Side-chain substitutions in a nanobody against a DUF433 protein

The target is a bacterial DUF433 domain-containing protein with this sequence: MSYQDIITIEPDKRGGKPCIRRMRITVYDVLGWLASGMSYAEILEDFPELTEDDIRACLEFAADREHRLVATVGAA

The starting nanobody, numbered sequentially along its chain, is: EVQLVESGGGLVQPGRSLTLSCAASGFTVRGFLMGWYRQAPGKQRELVAAIFRDFILYADSVKGRFTISRDNAKNSIYLQMNSLRPEDTALYYCAARDLIALEAYWGQGTQVTVSS

All structures and binding effects described here are computed predictions, and none has been measured in an experiment.

The first mutant, L33I in CDR1 of the nanobody, is predicted to weaken binding. L33 rests against A35 in a target helix. Isoleucine is just as large and nonpolar, but it branches closer to the backbone, which may spoil the fit around the alanine's methyl group. Only improvements are carried forward, so the starting design remains the parent sequence, from which the next mutant is made and against which it is judged.

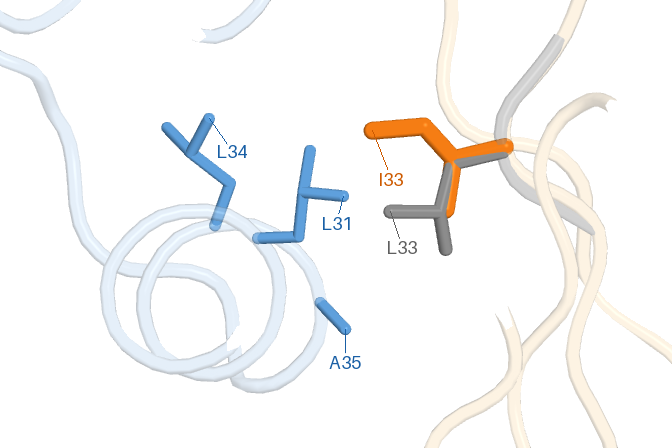
L33I is overlaid on the parent pose near target L31, L34 and A35, with the old side chain gray, the new one orange and target residues blue. In every panel, a dashed line is a polar contact in that particular model; the text goes by what most predictions agree on, which may be fewer bonds.

R97T, in CDR3, is expected to give a weaker binder. R97 lies against target A35 and donates a hydrogen bond to its backbone. Threonine can also donate such a bond, but is probably too short to span the same distance. The mutant cannot be placed reliably on the target, so this explanation rests on the parent's contacts.

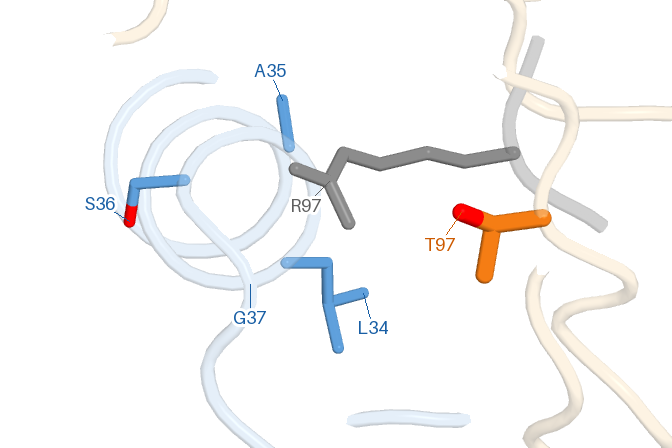
R97T is shown beside target L34, A35, S36 and G37.

The CDR2 substitution F52T is predicted to weaken binding. The F52 ring touches target L31 and A62, bridging nonpolar residues from two helical segments. The mutant's contacts are uncertain, but a small, partly polar threonine seems unlikely to cover that surface.

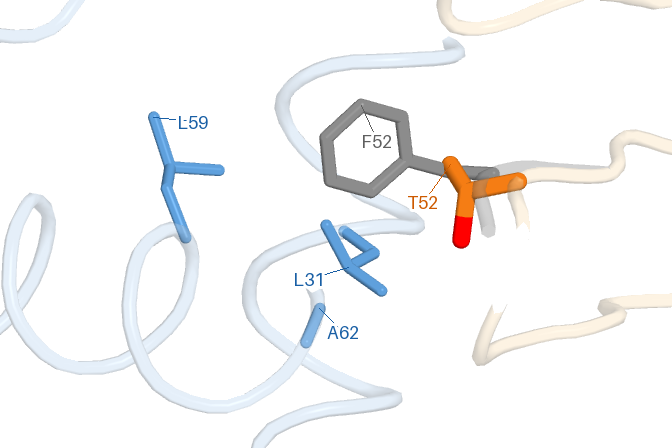
F52T is overlaid on the parent pose near target L31, L59 and A62.

With L33V, the nanobody is expected to be a weaker binder. No dependable bound structure emerges, though valine has less reach than leucine toward target A35. It also shares isoleucine's branch at the beta carbon, so the two results together suggest that shape matters at position 33 as well as hydrophobicity.

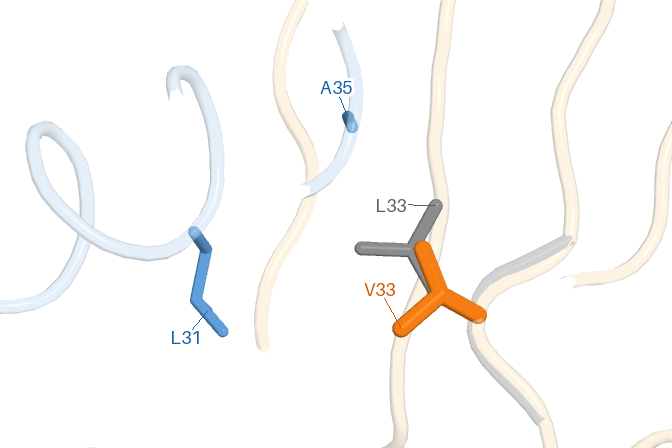
L33V is superimposed on the parent pose beside target L31 and A35.

Combining A50I and F55V in CDR2 is predicted to weaken binding. In the parent sequence, A50 only grazes target A35, whereas F55 spreads across target V27, Y28, L31, F61 and A62. Added bulk might crowd the first site, and valine might underfill the second. With two changes and no trustworthy placement of the mutant, the cause cannot be assigned to either.

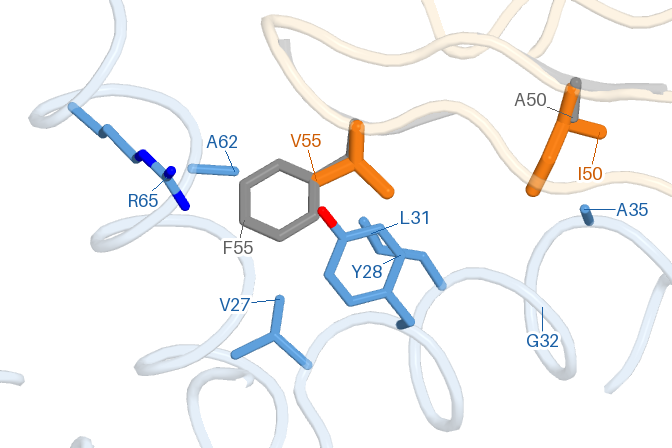
A50I and F55V are overlaid on the parent pose near target residues including Y28, L31, A35 and A62.

The L57E mutant is expected to be a weaker binder. L57, in CDR2, meets the ring of target Y28 and the aliphatic side chain of target L31. Where the glutamate would settle is unclear, but burying its charge against these residues would probably cost hydration with little in return.

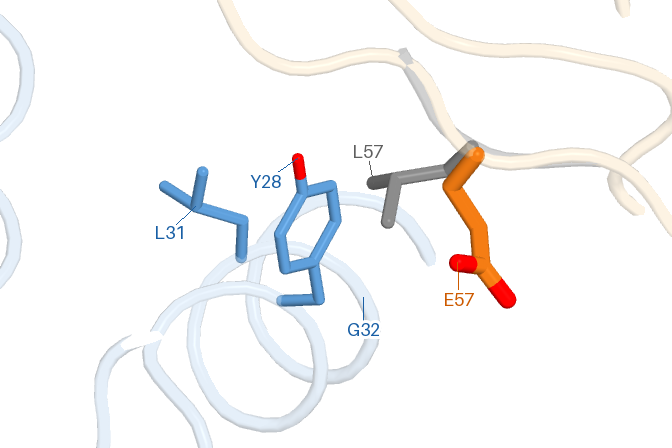
L57E is superimposed on the parent pose beside target Y28, L31 and G32.

R53Y, in CDR2, is predicted to strengthen binding. Arginine lies along A62 and A63 of a target helix, and tyrosine keeps both contacts while extending to target E66. A flat ring plausibly suits the low surface that neighboring alanines create. Elsewhere, binder F52 now reaches target L59, and R70 of the nanobody framework forms a salt bridge with target E66. This mutant becomes the parent sequence.

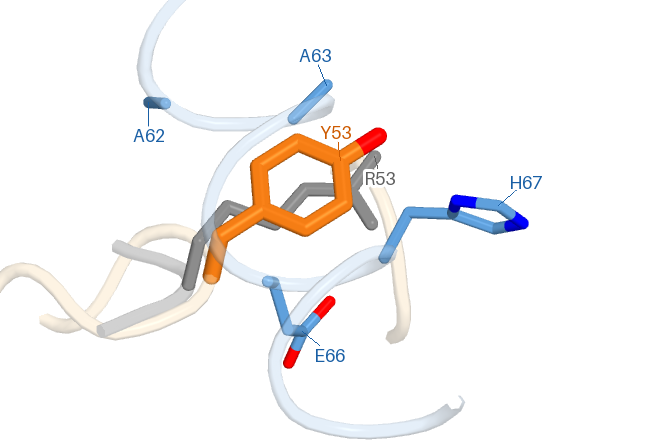
R53Y is shown with target A62, A63, E66 and H67.

On this background, F52W is predicted to weaken binding. Phenylalanine now sits among target L31, L59 and A62. Tryptophan retains aromatic character, but its double ring may be too bulky for that space. The modelled complex is too uncertain to confirm a clash.

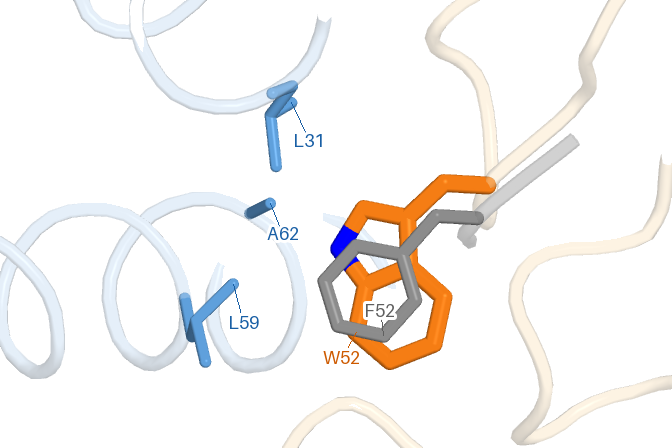
F52W is shown among target L31, L59 and A62.

The CDR3 mutant I100Y is expected to be a stronger binder. Isoleucine only brushes target R56 and L59, while tyrosine settles against L59, probably because its longer side chain can reach that helix. In CDR2, F55 picks up target P18, and two contacts seen in the starting design return: F55 with target V27, and L57 with target Y28. Y100 joins Y53 in the parent sequence.

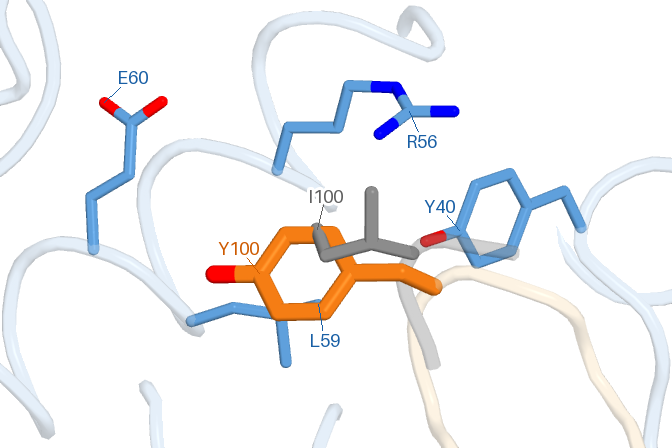
I100Y is shown near target Y40, R56, L59 and E60.

F52I is predicted to weaken binding greatly. Isoleucine keeps the contact with target L31 but gives up L59 and A62, so it no longer links the two helical segments. Binder F55 also loses target P18, and binder R97 no longer nestles against target A35. With threonine, tryptophan and isoleucine all disfavored, position 52 appears to need the particular length and flatness of phenylalanine.

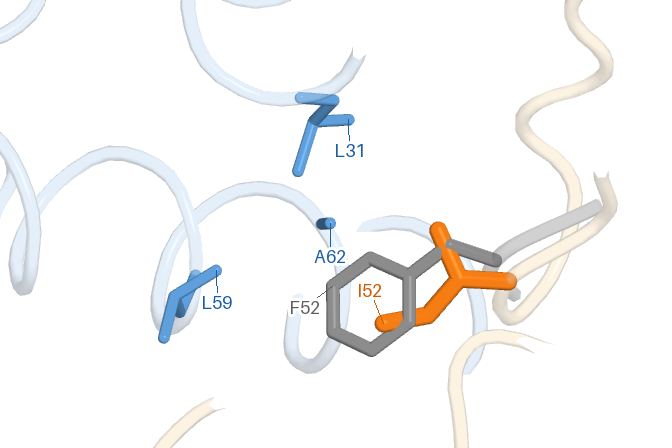
F52I is shown beside target L31, L59 and A62.

Together, F55I in CDR2 and L102M in CDR3 are predicted to strengthen binding. I55 keeps target Y28, L31 and A62 but drops phenylalanine's contacts with target P18, V27, F61 and R65. M102 retains leucine's contacts with S39, in a target loop, and the adjacent Y40, and adds target L34. Flexible methionine may reach further into this nonpolar patch, while isoleucine may cover the essential part of its own site. Neither substitution can be credited separately, and both enter the parent sequence.

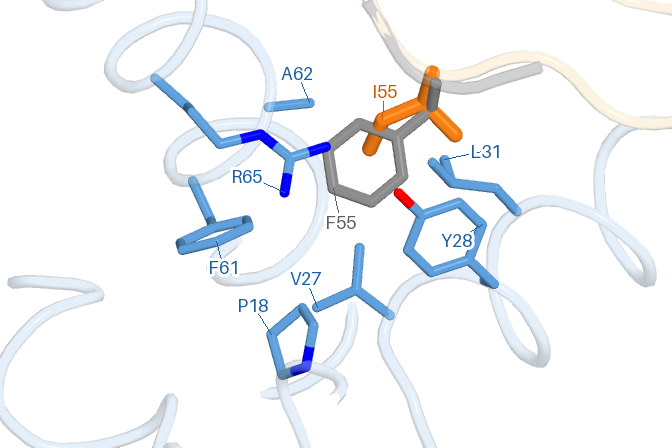
F55I is shown with target P18, V27, Y28, L31, F61, A62 and R65.

The M102V mutant is expected to be a much weaker binder. Methionine stretches across target L34, S39 and Y40, and with valine there is no convincing bound arrangement. Both leucine and methionine reach the target from this position, which suggests that valine is too short or branches too early.

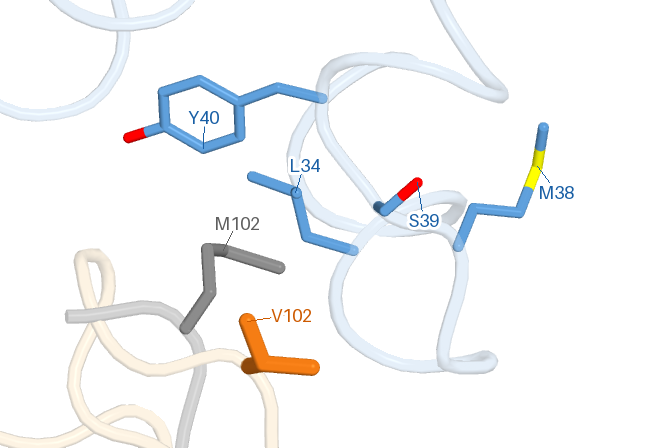
M102V is overlaid on the parent pose near target L34, M38, S39 and Y40.

Pairing Y53A with I55E is predicted to weaken binding sharply. A53 makes only faint contact with target A62 and A63 and none with E66. E55 loses target A62 but stays against Y28 and L31, gaining a hydrogen bond to Y28 and a salt bridge with target R68. The nanobody shifts, its R30 and R70 lose their salt bridges with target E66, and its L57 leaves target Y28. Whichever substitution drives this, the new polar bonds apparently fail to repay the losses.

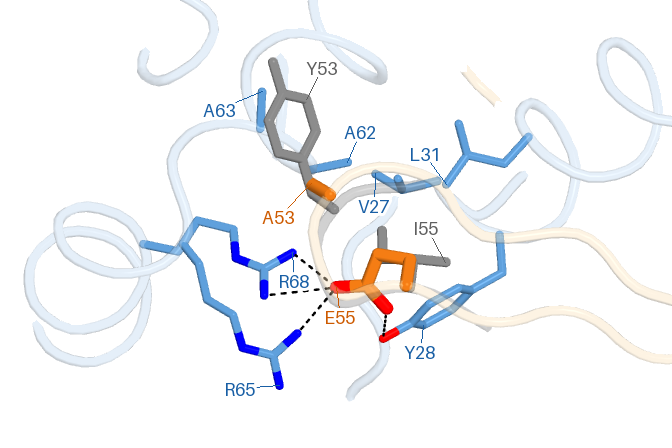
Y53A and I55E are shown near target residues including Y28, L31, A62, A63 and R68.

A mutant carrying Y53S and Y100F is expected to be a far weaker binder. Serine trades the ring's contacts with target A62, A63 and E66 for a hydrogen bond to the A62 backbone. F100 keeps target L59 and adds E60, while binder L57 loses target Y28. The missing ring at position 53 is a likely cause, although removal of the hydroxyl at position 100 could also contribute.

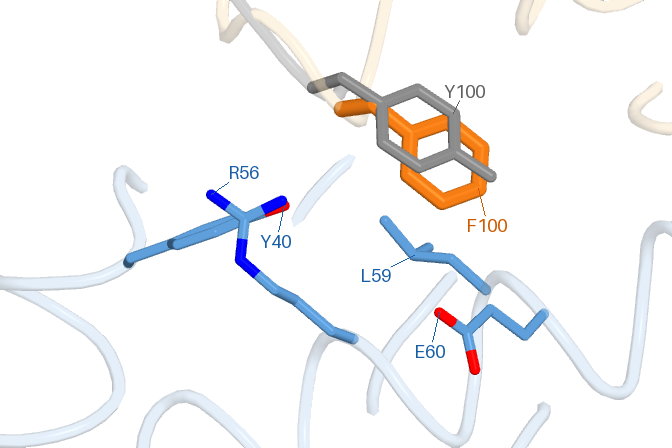
Y100F is shown beside target Y40, R56, L59 and E60.

I55F with Y100G is predicted to weaken binding. Phenylalanine regains a broad footprint, adding target V27, F61 and R65, but glycine has no side chain to lay against target L59 and makes no lasting contact. It may also loosen CDR3. The two effects are not separated, yet wider coverage at position 55 evidently does not guarantee a better design.

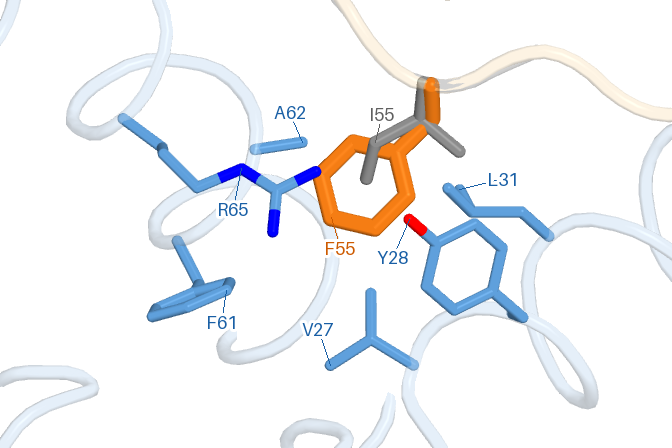
I55F is shown with target V27, Y28, L31, F61, A62 and R65.

The double mutant F52L and I55F is expected to be a much weaker binder. F55 adds target V27 and F61, but L52 touches only target L31, losing L59 and A62. The salt bridge from binder R70 to target E66 disappears, as does the contact of binder M102 with target L34. The resemblance to F52I points toward the lost ring at position 52, without excluding a cost from I55F.

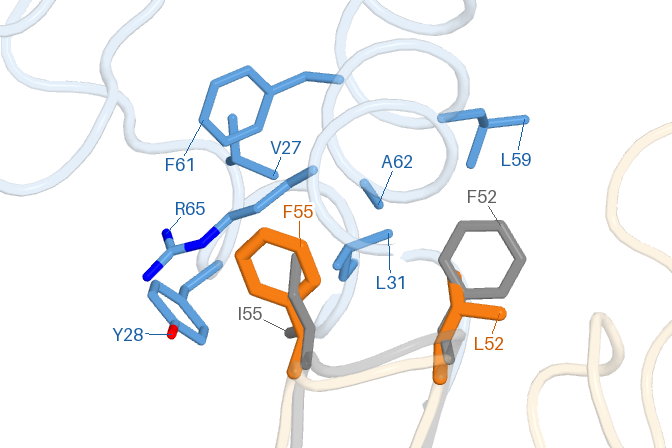
F52L and I55F are shown near target residues including Y28, L31, L59 and A62.

The reversion Y53R is predicted to weaken binding. Arginine still contacts target A62, A63 and E66, and even forms a salt bridge with E66. However, neighboring binder D54 loses its salt bridge with target R65, and binder L57 loses target Y28. Tyrosine is thus preferred to arginine in two backgrounds, perhaps because its rigid ring better supports the surrounding contacts.

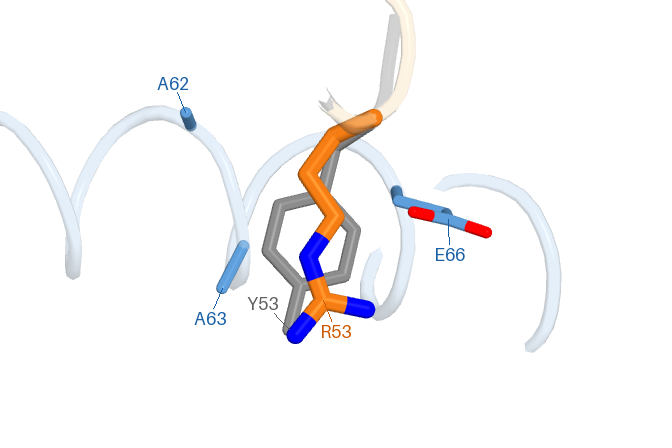
Y53R is shown beside target A62, A63 and E66.

I56L, in CDR2, is predicted to leave binding essentially unchanged. Both side chains merely skim target Y28, so the difference in branching probably has little bearing on the interface. The parent sequence keeps I56.

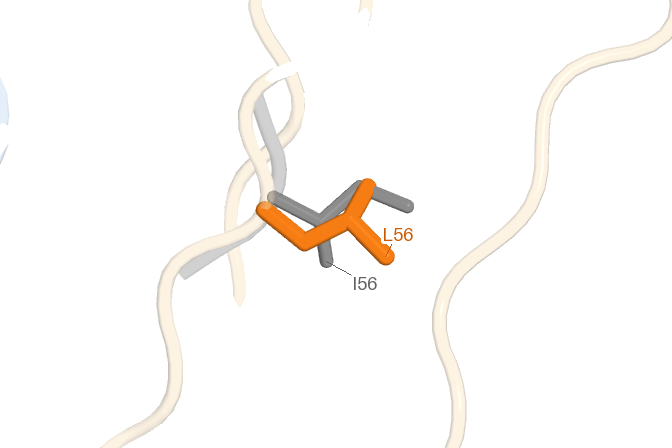
I56L is shown with no target residue close enough to be drawn.

I55Q is predicted to weaken binding severely. Isoleucine contacts target Y28, L31 and A62, whereas glutamine retains only L31. Its polar amide seems poorly matched to this largely nonpolar surface. Because the substitution is made alone, it gives the clearest evidence that position 55 prefers a hydrophobic residue.

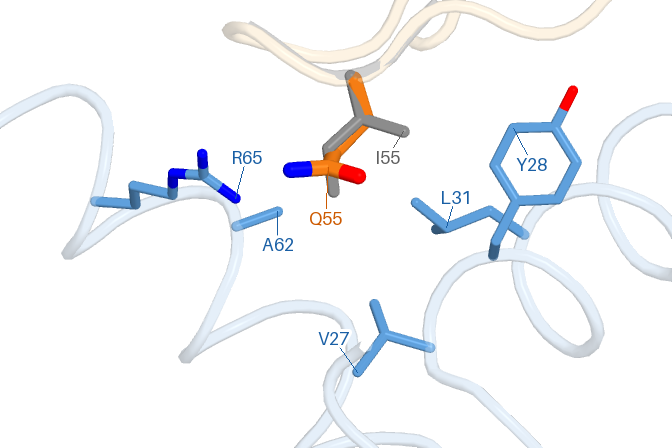
I55Q is shown near target V27, Y28, L31, A62 and R65.

The best design in the series carries R53Y, F55I, I100Y and L102M. It is expected to be a far stronger binder than the starting nanobody, although confidence in its modelled interface is only moderate. Its sequence is: EVQLVESGGGLVQPGRSLTLSCAASGFTVRGFLMGWYRQAPGKQRELVAAIFYDIILYADSVKGRFTISRDNAKNSIYLQMNSLRPEDTALYYCAARDLYAMEAYWGQGTQVTVSS

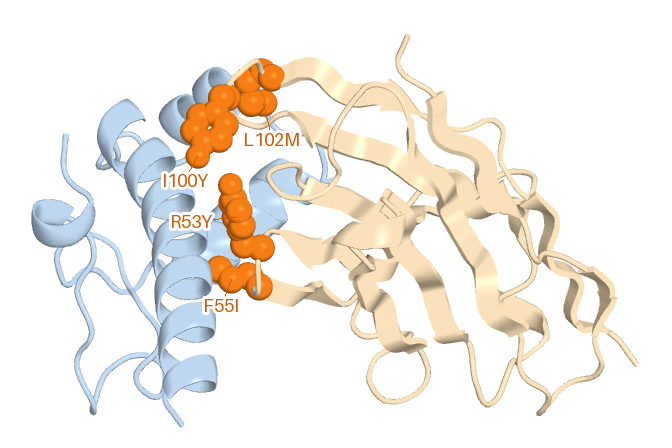
The whole final complex is shown with the target pale blue, the binder pale orange and the side chains that differ from the start as orange spheres.

Against this target, the predictions favor well-fitted nonpolar side chains covering the helical surface around target Y28, L31, L34, A35, L59 and A62. In CDR2, that means phenylalanine at 52 to bridge the helical segments, tyrosine at 53 over target A62 and A63, and hydrophobic residues such as isoleucine at 55 and leucine at 57. In CDR3, they favor tyrosine at 100 against target L59 and a long side chain such as methionine at 102. Binder L33 and R97 are best retained around target A35.

Further support in the model comes from residues that are never varied here. Binder Y37 and L99 form hydrogen bonds with target A35 and Y40, respectively, and L99 also lies against target L34 and L59. Salt bridges join binder R30 and R70 to target E66, and binder D54 to target R65.

The predictions argue against beta-branched residues at binder positions 33, 97 and 102, larger or smaller replacements for F52, and polar or charged residues at 55 and 57. They also give little reward for a new hydrogen bond or salt bridge that comes at the expense of the surrounding fit.